Antibody Fv variants against a Streptomycetaceae carrier domain-containing protein

The site on this carrier domain-containing protein from Streptomycetaceae posed a problem of mixed chemistry. Its helices exposed leucines among serines, aspartates and arginines, so a binder had to cover hydrophobic surface while accommodating the polar and charged groups beside it. Nothing here was measured experimentally: both the structures and the binding effects were computational predictions.

Target sequence: MTTAPNATLDDIIDLLKEVKPGIADQSVEPQQSVVEDLGLDSLDLLQLARRINRHFGTEFDLDAWSAEADEHHRSVASIAAAVEGAGRA

Starting Fv: VH: QITLKESGPTLVKPTQTLTLTCTFSGFSLSTGLILASWIRQPPGKALEWLASILLIDISDNNPSLKSRLTVTKDTSKNQVVLTMTNMDPVDTATYYCARINFEGPNILAYDIWGQGTLVTVSS VL: DIQMTQSPSSLSTSVGDRVTITCRASQDISDDLAWYQQKPGKAPKLLIYAASSLQSGVASRFSGSGSGTDFTFTISSLQPEDVATYFCQQSKSLPFTFGQGTKLEIK

Binder residues carry H: for the heavy chain or L: for the light chain, target residues have no prefix, and numbering is sequential along each chain. At the start, H:L33, H:L35, H:L54 and H:F102 gathered around L46, while L:L94 and L:F96 covered L43 and H:D60 hydrogen-bonded to S42. This Fv was the first baseline.

Design 1, H:D57Q, scored level with the baseline. The aspartate in CDR-H2 had formed a salt bridge with R74, whereas the neutral glutamine only grazed that arginine. The ion pair therefore seemed to contribute little, as is common where water competes for both charges. H:D57 was retained.

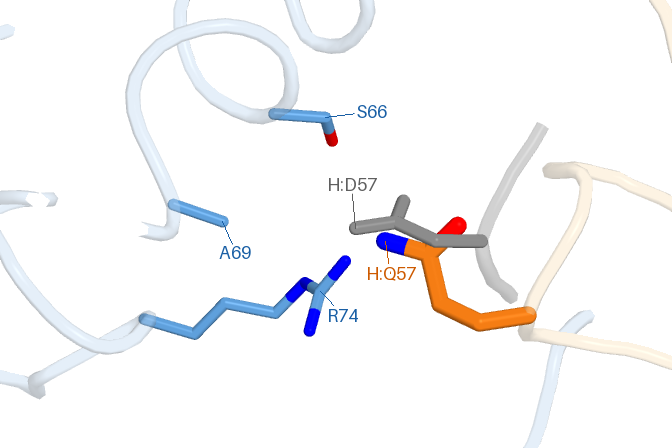
H:D57Q is shown with the old side chain in gray, the new one in orange, and target residues S66, A69 and R74 in blue. In every panel, a dashed line is a polar contact in that particular model; the discussion ignores those that don't recur across predictions.

Design 2 carried L:L94R and was inferior by the score. Like the leucine, the arginine in CDR-L3 lay against D41 and L43. It added salt bridges to D41 and D44 but also approached the positively charged K20, and the binder moved on the target. Repulsion and the cost of desolvating a charge may have outweighed the new pairs. The baseline stood.

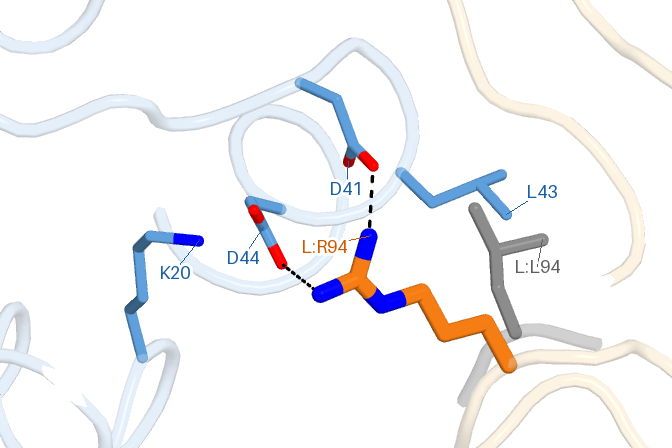
L:L94R is shown near K20, D41, L43 and D44, with the old binder superposed on the new pose.

Design 3, L:K92Y + L:L94Y, scored above the baseline. L:Y94 preserved the contacts with D41 and L43 and added a hydrogen bond to S42, while L:Y92 skimmed L43 much as the lysine had. The binder settled differently: H:F102 reached L62, H:L33 exchanged L46 for D63, and H:I58 exchanged L45 for V35. A ring tipped with a hydroxyl plausibly suited the adjacent leucine and serine, although this comparison could not divide the credit between the replacements. Both were carried forward.

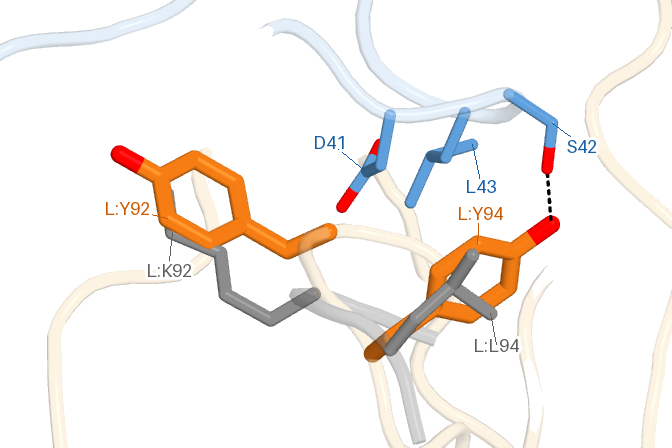
L:K92Y + L:L94Y is shown with D41, S42 and L43.

With H:L55A, design 4 was expected to be a stronger binder. The CDR-H2 leucine had rested on S66, but the alanine sat against L62 and D63 in an adjusted pose. The H:I56 backbone gained a hydrogen bond to D63, H:L54 met L62 and H:L33 met A49, while the losses included the salt bridge from H:D57 to R74. The smaller side chain probably let the loop fit more closely against the helix. This became the baseline.

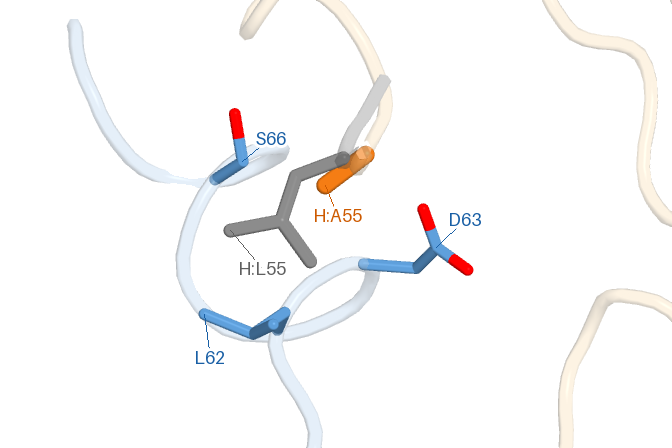
H:L55A is shown beside L62, D63 and S66, with the old binder overlaid on the new pose.

Design 5, H:F102W, scored below that baseline and was set aside. The CDR-H3 phenylalanine had contacted L46, Q47 and R50, and tryptophan kept L46 and R50 but lost Q47. The larger ring apparently fitted this helix face less well.

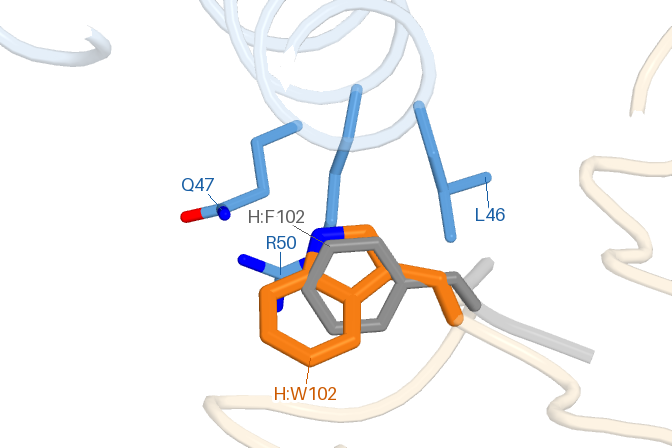
H:F102W is shown with L46, Q47 and R50.

The pair H:P105M + L:S91L made design 6 inferior by the score. Methionine reached L46 and R50, where proline had only brushed R50, and L:L91 lost the serine's slight contact with L43. The binder shifted, separating H:L54 from L45 and L62, and H:L33 from A49. Those losses may have exceeded the local gain, but neither replacement could be blamed alone. Neither was kept.

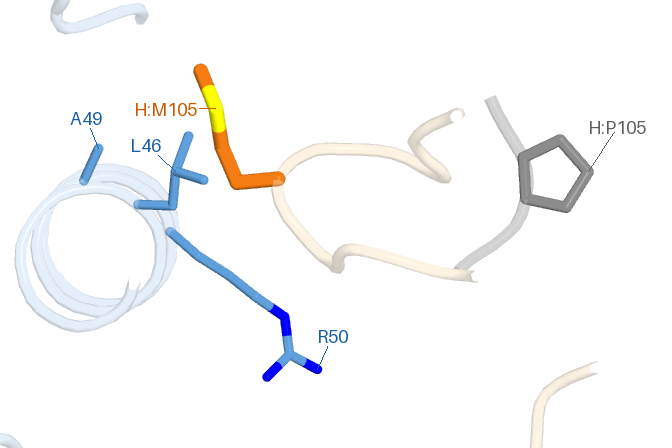
H:P105M is shown near L46, A49 and R50, with the old binder superposed on the new pose.

Design 7 introduced H:F102G and was superior by the score. The ring's contacts with L46, Q47 and R50 gave way to a backbone hydrogen bond with R50. H:I107 also came against that arginine, while H:D60 eased away from D41. Together with the tryptophan result, this suggested that bulk here obstructed a useful approach of the CDR-H3 main chain. The glycine entered the baseline.

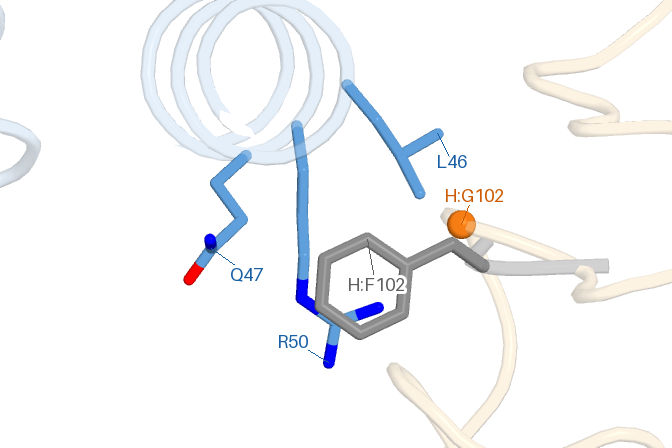
H:F102G is shown with L46, Q47 and R50.

For design 8, H:D57E, predicted binding was about the same. The aspartate had been hydrogen-bonded to R74 through the backbone, and the longer glutamate made a salt bridge instead. Framework residue H:K73 also gained contact with D63. As with glutamine, pairing charges at this position seemed to matter little, and the baseline was unchanged.

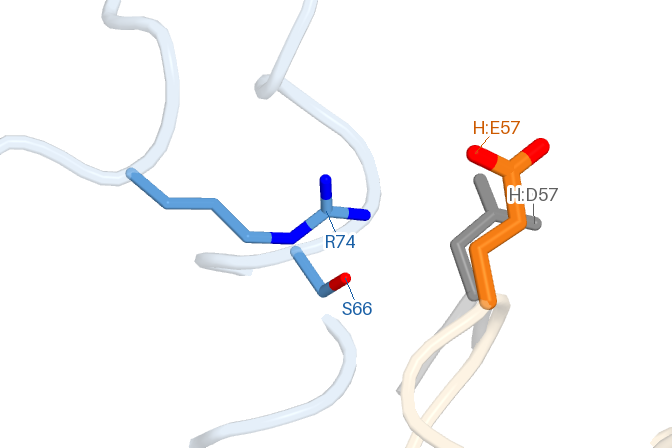
H:D57E is shown beside S66 and R74.

Design 9, H:I107P, scored on a par with the baseline and was not adopted. Proline lay against R50 as isoleucine had, although neighboring H:L108 lost L43. Either nonpolar side chain appeared able to cover the arginine.

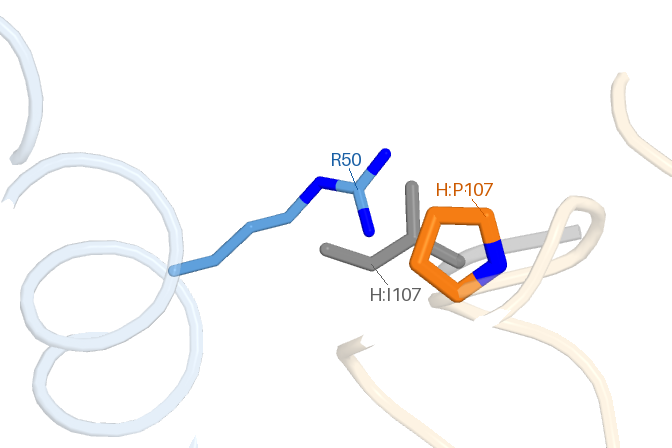
H:I107P is shown next to R50.

Design 10 combined H:A55N + H:D60Y and scored far below the baseline. Asparagine gave up the alanine's contacts with L62 and D63. Tyrosine lost the aspartate's hydrogen bonds to the side chain and backbone of S42 and only grazed D41. In the altered pose, H:L33 left A49 and R50, H:L54 left L62, and H:E103 approached the like-charged D63. Either replacement could have unseated CDR-H2, and both were discarded.

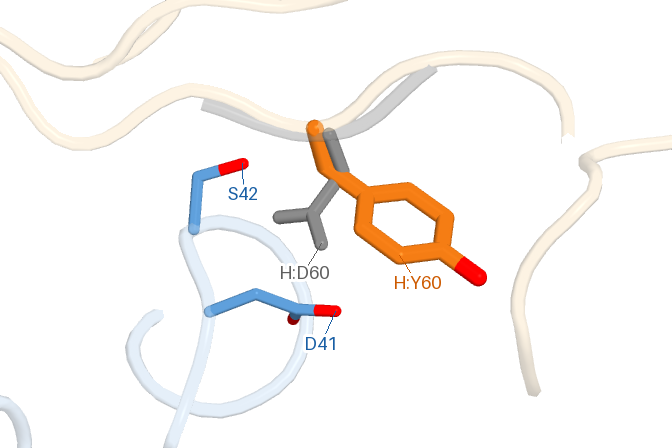
H:D60Y is shown near D41 and S42, with the old binder overlaid on the new pose.

With L:S93H, design 11 was expected to be a much weaker binder. The CDR-L3 serine had made only glancing contact with L43, and histidine made similarly faint contact with V19, P21 and Q47. Elsewhere, H:I107 lost R50. These small changes did not explain so large a drop. The serine stayed.

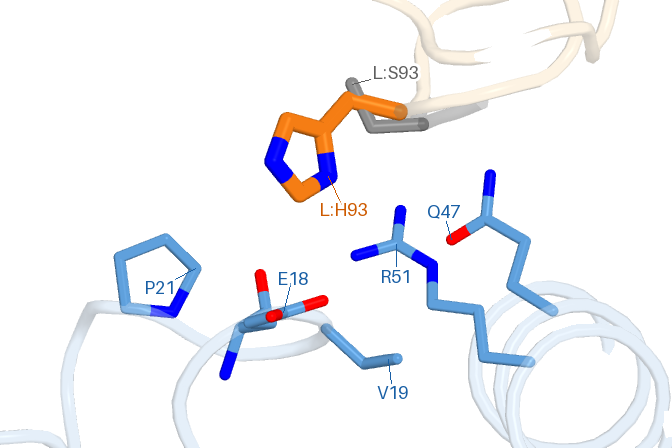
L:S93H is shown with E18, V19, P21, Q47 and R51.

Design 12, H:S59G, left the score essentially unchanged. Serine and glycine both lay at the fringe of S42, so the hydroxyl at this CDR-H2 position seemed dispensable. The baseline was retained.

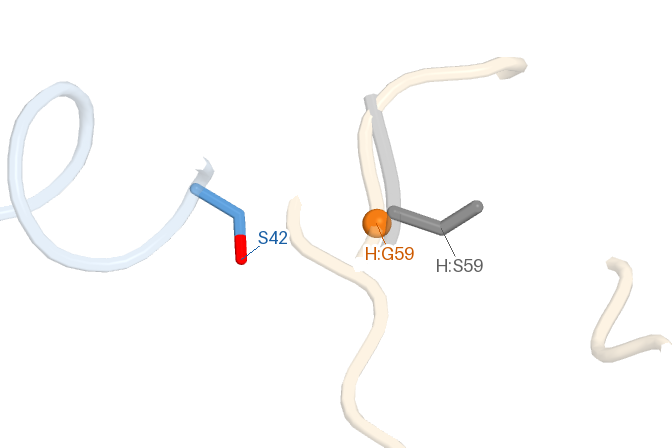
H:S59G is shown beside S42.

Design 13 carried H:E103D and scored about even with the baseline, which stood. The CDR-H3 glutamate had made a hydrogen bond to N53 and a backbone hydrogen bond with R54, whereas the shorter aspartate had no persistent partner on the target. Those bonds may have offered little advantage over hydration.

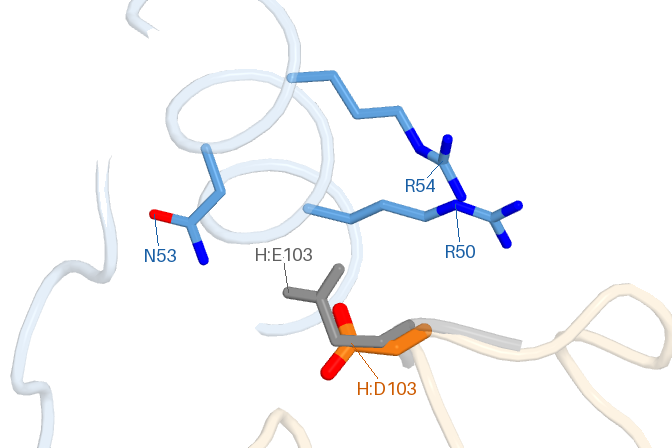
H:E103D is shown with R50, N53 and R54.

Design 14, H:D60E + H:G102W, was far inferior by the score. Glutamate kept the hydrogen bond to the S42 backbone but lost the one to its side chain, and it pressed against the like-charged D41. Tryptophan lay on R50 without the glycine's backbone hydrogen bond. H:L33 also lost R50, H:L54 lost L45 and H:A55 lost L62. Added bulk plausibly disturbed the fit, in line with the earlier tryptophan, but each replacement's share was unresolved. Neither went forward.

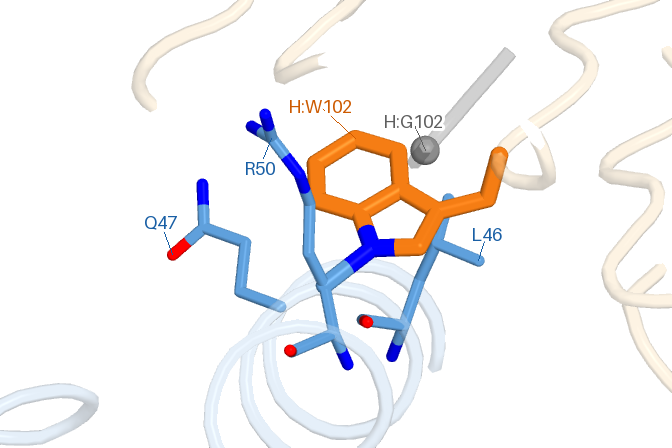
H:G102W is shown near L46, Q47 and R50.

The replacement L:Y94V put design 15 far below the baseline in score. Valine still touched L43 but lost both the contact with D41 and the hydrogen bond to S42. The binder moved, drawing H:L33 off A49 and R50 and H:L54 off L45. This single replacement supported a role for L:Y94 itself, probably through its reach and its hydroxyl, and the tyrosine was kept.

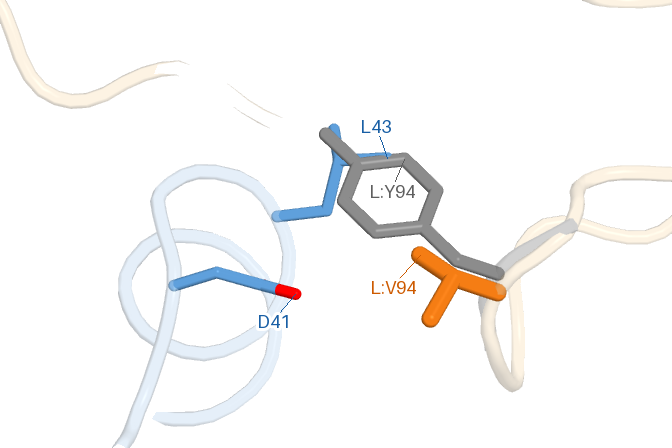
L:Y94V is shown beside D41 and L43, with the old binder superposed on the new pose.

Design 16, H:L108T, was expected to bind about as well as the baseline. The CDR-H3 leucine had covered L43 and Q47, and threonine made no lasting contact. New contacts from H:I107 to L46 and from H:K73 to D63 may have compensated. The leucine remained in the baseline.

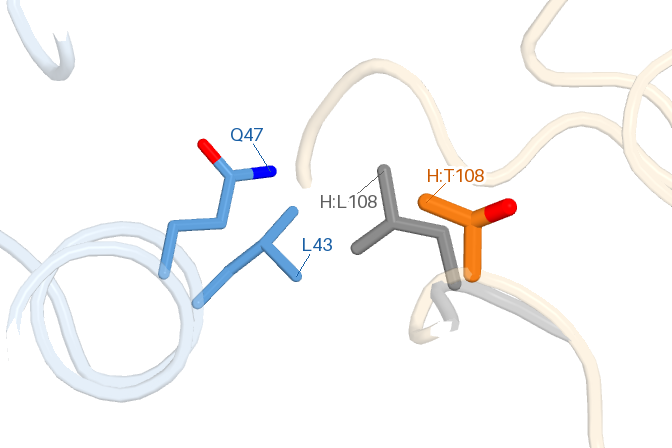
H:L108T is shown with L43 and Q47.

With H:E103N, design 17 scored level with the baseline and was not taken up. Asparagine preserved the hydrogen bond to N53 but not the backbone bond with R54, and H:L108 lost L43. Considered alongside the aspartate variant, this suggested that neither the glutamate's charge nor its length was essential.

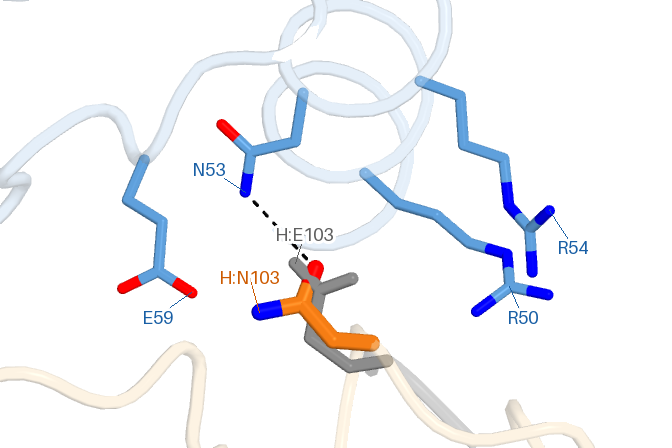
H:E103N is shown near R50, N53, R54 and E59.

The best of the series was design 7, which carried H:L55A + H:F102G + L:K92Y + L:L94Y. It scored far above the starting Fv, and its interface was predicted with confidence.

Final Fv: VH: QITLKESGPTLVKPTQTLTLTCTFSGFSLSTGLILASWIRQPPGKALEWLASILAIDISDNNPSLKSRLTVTKDTSKNQVVLTMTNMDPVDTATYYCARINGEGPNILAYDIWGQGTLVTVSS VL: DIQMTQSPSSLSTSVGDRVTITCRASQDISDDLAWYQQKPGKAPKLLIYAASSLQSGVASRFSGSGSGTDFTFTISSLQPEDVATYFCQQSYSYPFTFGQGTKLEIK

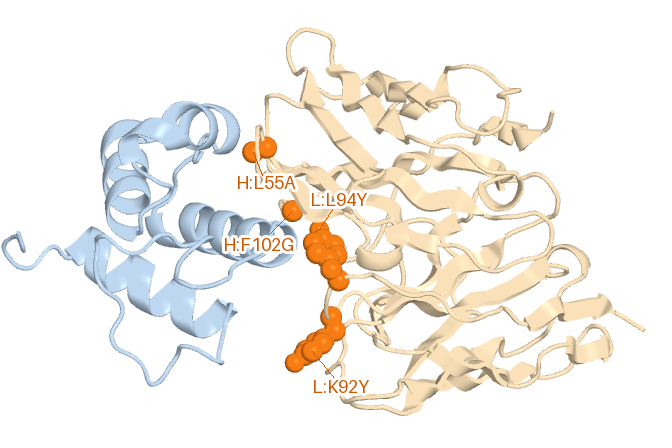
The whole final complex is shown with the target in pale blue, the binder in pale orange, and the side chains that differ from the start as orange spheres.

For this target, the predictions favored nonpolar cover for the exposed leucines, bordered by close hydrogen bonds. H:L33, H:L35, H:L54 and H:I58 covered the patch formed by L45, L46 and L62, and L:F96 covered L43, although none of these binder positions was varied. Around S42, the preferred partners were L:Y94 and H:D60, the latter despite nearby D41 and tested only in paired replacements. Small residues were favored at H:55 and H:102, where alanine and glycine apparently let the loops make backbone hydrogen bonds with D63 and R50. L:Y92 accompanied these gains, but its own contribution was never isolated.

The predictions disfavored aromatic bulk at H:102, arginine or valine at L:94, and histidine at L:93, as well as the pairs that altered H:D60 or introduced H:M105 with L:L91. They were largely indifferent to the replacements tried at H:57, H:59, H:103, H:107 and H:108. Overall, they favored close backbone fit and intact hydrogen bonds to S42 over extra salt bridges.